Biochemist: The target is an AlpA family phage regulatory protein from Comamonadaceae, or possibly one domain of it: MDAPNRSQATPQRALFTYAEVAHICGFSRSQLFALVRRKKFPAPAVRLGTRFTRWSSVDVDAWLADPQGWIDRNAPTTQGAA

The starting minibinder has 73 residues: SLSARQRRDMIADVAFDAWMNADQVRGMGPEEARAFIRRMAREIAREYYGEGATEDQVDYVFRLGKEAFRREQ

Co-folded model of the target and the binder:
Amino acid sequence: MDAPNRSQATPQRALFTYAEVAHICGFSRSQLFALVRRKKFPAPAVRLGTRFTRWSSVDVDAWLADPQGWIDRNAPTTQGAA
Amino acid sequence: SLSARQRRDMIADVAFDAWMNADQVRGMGPEEARAFIRRMAREIAREYYGEGATEDQVDYVFRLGKEAFRREQ
């Protein structure tokens, strides 16, 4: 067993690009956009500048653990009530 | 030179970024908005065509970007 480098033991979050999230979750890019837009998938955690948009691995993992449960808790029914 | 799948993915990336940045861009003057969209387009072009993306390829993605932001208005 390699000694840990210390640096990898502490990140509570990895940051994923749009392409990485789509790949990890098995979405097409269009599917990922539709889910985020409808609040059925976590919104990006970090947005800086023109293109720096990233998801937290913690948020992605929480969704992956129970997608329907996450959706039930987070997609507001009152948002589409009108 | 992109496959059909790669082109669909690129179009989706452009549409997503337009949606994410729509409010910010709406608050810009026309020249600032064009510069923002072109910078975005260059980054996307580099991701899909590589670091050597040509200006013609950037121009193509820029046109996609302008259309995507227009749809978000």

Where does it sit?

Structural biologist: Across a helical patch of the target, including Arg29, Phe33 and Arg37, and a strand-and-loop stretch from Arg47 to Thr53. All structures and binding effects here are computed judgments of a predicted interface, not measurements.

Biochemist: The first round puts valine in place of the binder's Ala12. Does that match, exceed or fall short of the starting design?

Structural biologist: It is predicted to exceed it by far, and becomes the current lead. On helix 1, alanine touches target Arg29, while valine also reaches Ser30. The larger side chain probably fills spare room.

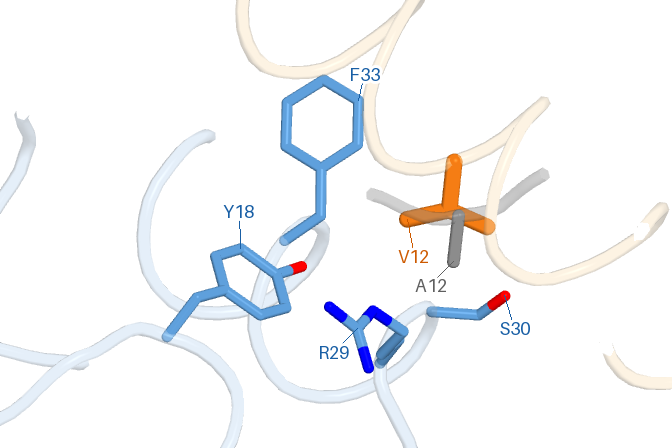
Valine in place of Ala12 near target Arg29 and Ser30, with the old side chain gray, the new orange and the target blue. Here and below, any dashes link polar atoms that lie close in one sampled model; the description keeps to bonds found in a majority of the models.

Biochemist: Would arginine in place of Asn21 make a stronger or weaker candidate?

Structural biologist: Much weaker, by prediction. The helix 1 asparagine only grazes target Gly49 and Thr50. The arginine variant cannot be placed reliably, so contacts offer no explanation.

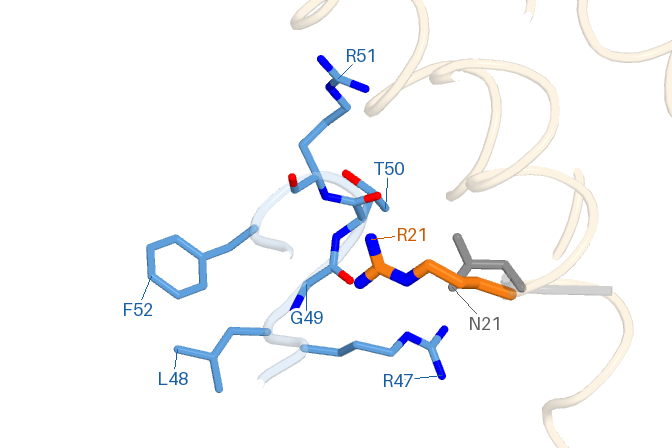
Arginine in place of Asn21, overlaid on the earlier pose near target Gly49 and Thr50.

Biochemist: Take proline in place of Ala4, phenylalanine in place of Trp19 and arginine in place of Asn21. If built, would that beat the current lead?

Structural biologist: Most likely, the predictions say, and all three carry forward. Position 4 makes no lasting target contact either way. Phe19 keeps tryptophan's contacts with target Phe33 and Arg37 but loses Val36. Arg21 now hydrogen-bonds to target Thr53 and the backbone of Leu48, Gly49 and Phe52. Arginine's effect apparently depends on its helix 1 companions, though no single mutation can take the credit.

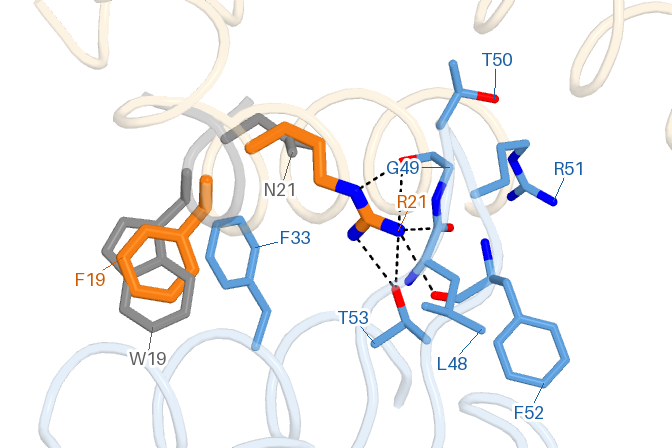
Arginine in place of Asn21 and phenylalanine in place of Trp19, with target Phe33 and Leu48 through Thr53.

Biochemist: Suppose it had methionine in place of both Ala15 and Phe16, and tyrosine in place of Phe36. A poorer binder?

Structural biologist: Yes, predicted to be far poorer, with no dependable pose. In the lead, Ala15 touches target Phe33, Phe16 nestles against target Tyr18, Phe33, Val36 and Trp55, and binder Phe36 meets target Thr50. Losing aromatic packing may hurt, but the effects cannot be separated.

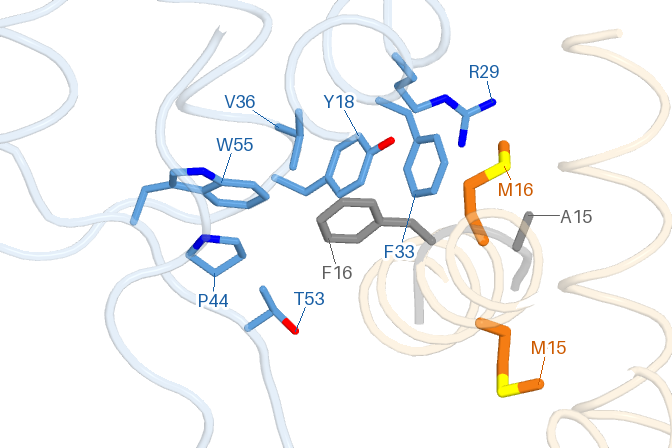
Methionine in place of both Ala15 and Phe16, near target Tyr18, Phe33 and Trp55.

Biochemist: Is methionine in place of Phe36 beneficial, detrimental or neutral?

Structural biologist: Strongly detrimental, as modelled. The helix 2 ring rests on target Thr50, and no convincing arrangement emerges with methionine. A flexible chain may support that loop poorly.

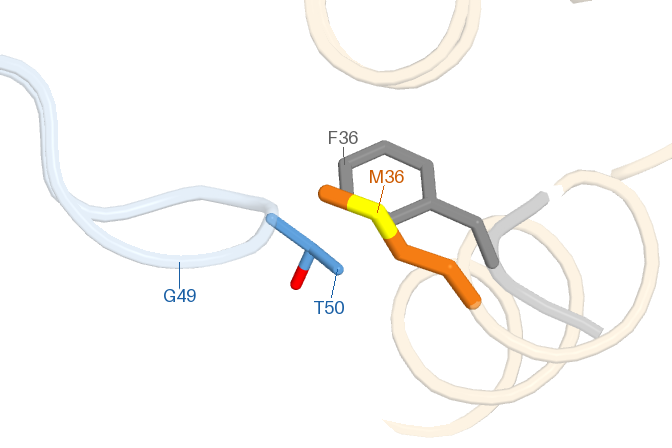
Methionine in place of Phe36, overlaid on the earlier pose beside target Gly49 and Thr50.

Biochemist: How does lysine in place of Asp17 alter the interaction?

Structural biologist: The predicted interaction is greatly diminished, and the binder's placement becomes uncertain. Asp17, on helix 1, forms a salt bridge with target Arg51, so lysine probably turns attraction into repulsion.

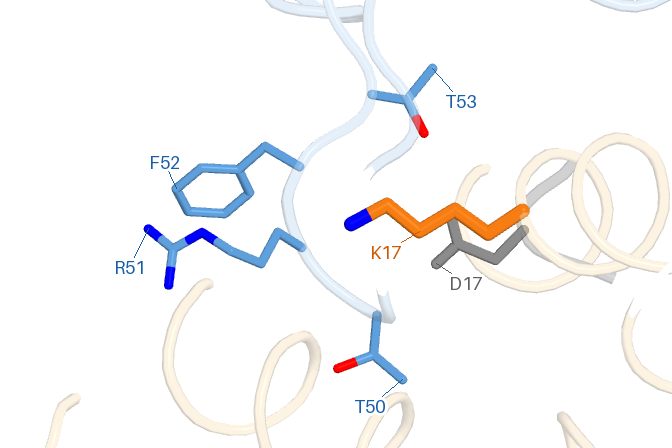
Lysine in place of Asp17, near target Thr50 and Arg51.

Biochemist: Does histidine in place of Phe36 retain the current lead's binding, exceed it or fall short?

Structural biologist: It is expected to fall far short, without a trustworthy pose. Histidine is aromatic but smaller and more polar, suggesting that packing against target Thr50 takes more than just a ring.

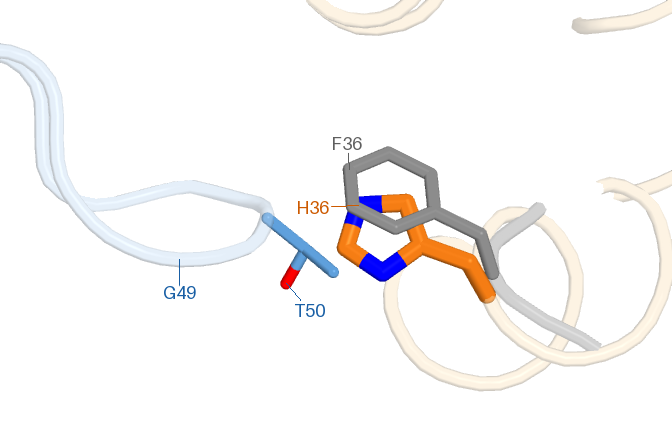
Histidine in place of Phe36, superimposed on the earlier pose by target Gly49 and Thr50.

Biochemist: Is the candidate stronger or weaker with arginine in place of Met40?

Structural biologist: Far weaker, it seems from the prediction, with no clear docking position. Met40, on helix 2, also lies against target Thr50. Arginine may spoil that packing and bring positive charge near target Arg51.

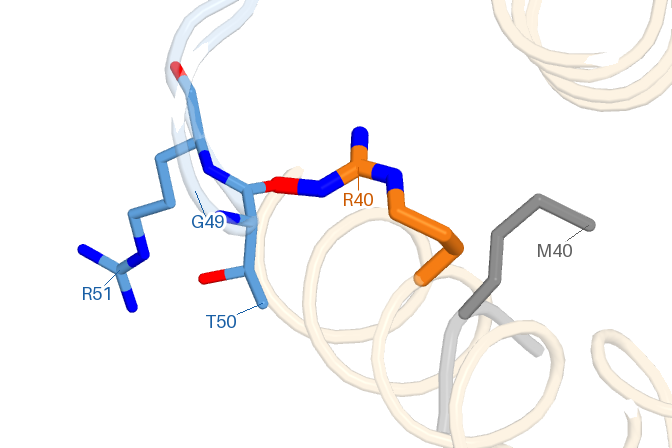
Arginine in place of Met40, near target Thr50 and Arg51.

Biochemist: Would a variant with glutamate in place of Ala15 beat the current lead?

Structural biologist: Most likely, yes: predicted binding improves, and the mutation stays. Either residue touches target Phe33. Elsewhere, binder Asp13, Arg21 and Phe36 gain packing against target Arg51, Thr50 and Gly49, respectively. Negative charge may suit this arginine-rich surface, although Glu15 shows no salt bridge.

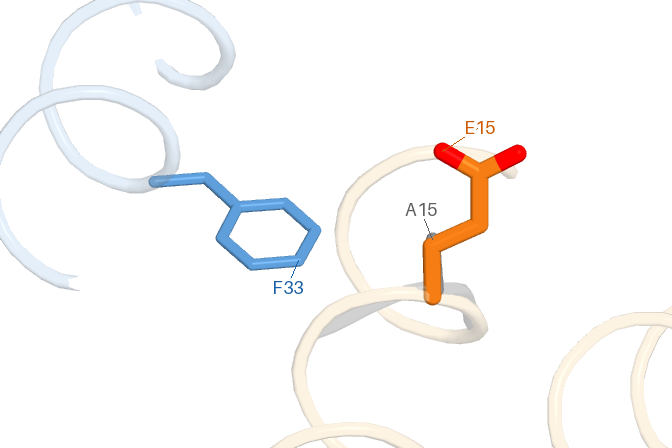
Glutamate in place of Ala15, beside target Phe33.

Biochemist: Imagine tryptophan in place of both Asp9 and Ile44, with threonine in place of Arg21. Would binding suffer?

Structural biologist: Yes, severely, by prediction. Trp9 still touches target Arg29 but loses the salt bridge. Thr21 gives up arginine's hydrogen bonds, and Trp44 only brushes target Arg51, where isoleucine packs. Any of these could contribute.

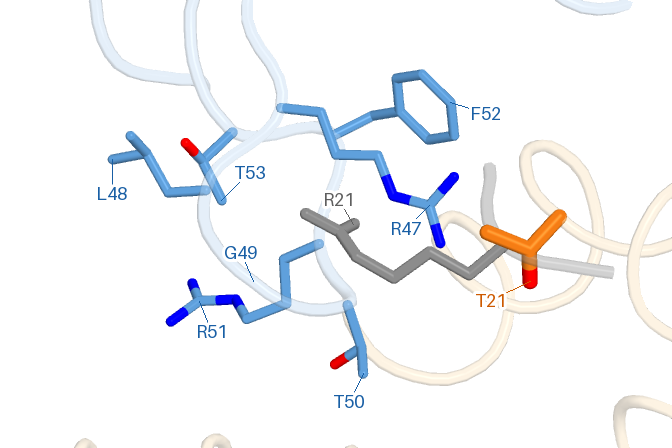
Threonine in place of Arg21, with target Arg47 through Thr53.

Biochemist: Which label fits phenylalanine in place of Glu47: beneficial, detrimental or neutral?

Structural biologist: Highly detrimental, as computed, with no reliable complex. Glu47 on helix 2 makes another salt bridge to target Arg51, which an uncharged ring cannot supply.

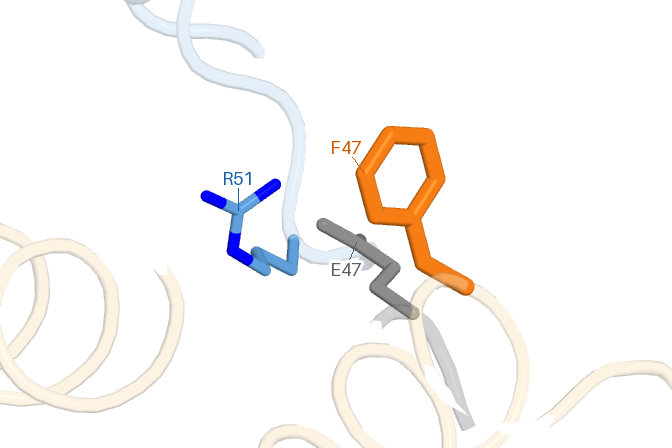
Phenylalanine in place of Glu47, beside target Arg51.

Biochemist: What does threonine in place of Asp17 do to the interaction?

Structural biologist: It diminishes it in the prediction. The salt bridge gives way to glancing contact with target Thr50 and Arg51. The setback is milder than with lysine, consistent with charge removal costing less than reversal.

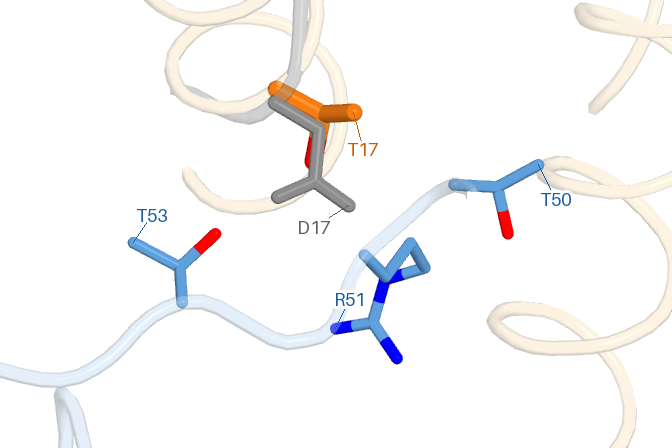
Threonine in place of Asp17, near target Thr50, Arg51 and Thr53.

Biochemist: This round has tyrosine in place of both Phe16 and Glu47, and glutamine in place of Met40. Does it match, exceed or trail the current lead?

Structural biologist: It trails badly in modelled binding, and the binder shifts. Position 16 loses target Tyr18 and Trp55, while Gln40 leaves target Thr50. Tyr47 trades the salt bridge for packing against target Thr50 and Phe52. No one mutation can be blamed from this alone.

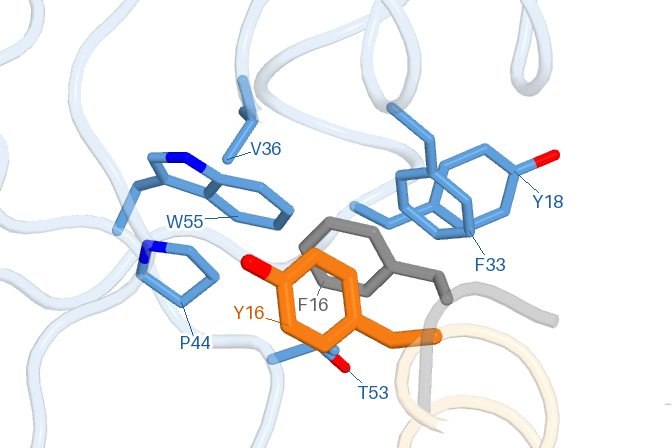
Tyrosine in place of Phe16, with target Tyr18, Phe33, Thr53 and Trp55.

Biochemist: Stronger or weaker with isoleucine in place of Arg21?

Structural biologist: Much weaker, the prediction suggests. Isoleucine's side chain cannot hydrogen-bond and scarcely reaches target Thr50, which argues that arginine's bonds to the loop matter in this lead.

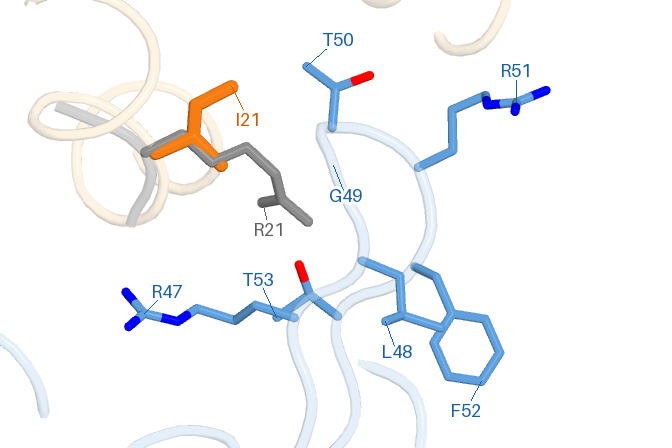
Isoleucine in place of Arg21, alongside target Arg47 through Thr53.

Biochemist: If built, would a design with lysine in place of Glu72 outdo the current lead?

Structural biologist: Probably not; it is predicted to fall short. Glu72 on helix 3 pairs with target Arg37, whereas lysine finds no steady partner, presumably because like charges repel.

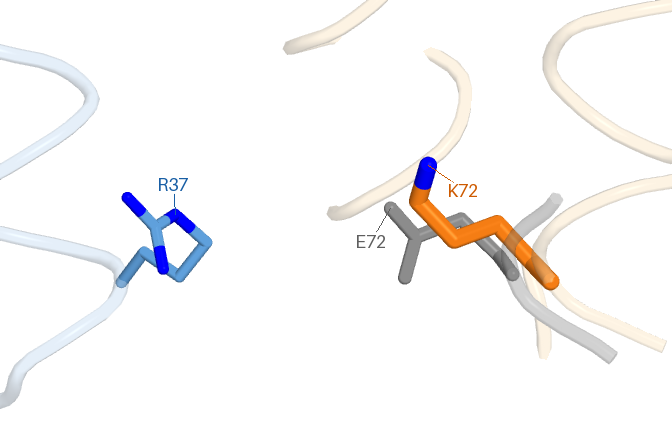
Lysine in place of Glu72, with target Arg37.

Biochemist: Suppose tyrosine in place of Phe16 were the only mutation. A poorer binder?

Structural biologist: Yes, far poorer, as modelled. Tyrosine keeps target Tyr18, Phe33 and Trp55 but loses Val36 and Pro44. Its hydroxyl may fit badly in this largely nonpolar pocket.

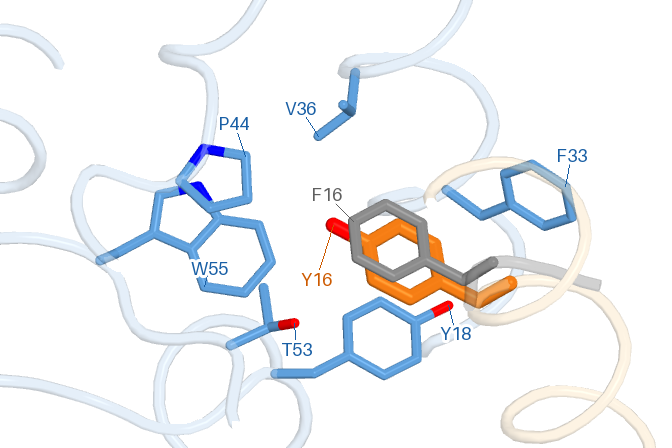
Tyrosine in place of Phe16, among target Tyr18, Phe33, Val36, Pro44 and Trp55.

Biochemist: Which design comes out best?

Structural biologist: The one carrying Pro4, Val12, Glu15, Phe19 and Arg21, predicted to bind far better than the start: SLSPRQRRDMIVDVEFDAFMRADQVRGMGPEEARAFIRRMAREIAREYYGEGATEDQVDYVFRLGKEAFRREQ

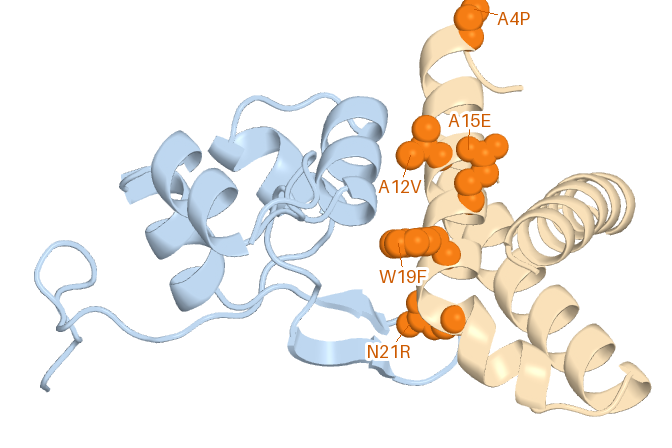
The final complex, with the target pale blue, the binder pale orange and the changed side chains as orange spheres.

Biochemist: So what does this target want from a binder?

Structural biologist: The predictions favor acidic side chains facing its arginines: binder Asp9 and Asp13 at target Arg29, binder Asp13, Asp17 and Glu47 at target Arg51, and binder Glu72 at target Arg37. They also prefer glutamate to alanine at binder position 15.

For packing, they favor the binder's Val12, Phe16 and an aromatic residue at 19 against the helical patch, with its Phe36 and Met40 against the loop. Binder Arg21 supplies hydrogen bonds to that loop's backbone, though it is favored here only alongside Pro4 and Phe19. They disfavor removing or reversing the salt-bridging charges, adding a hydroxyl to Phe16, putting methionine or histidine at 36, and placing arginine at 40.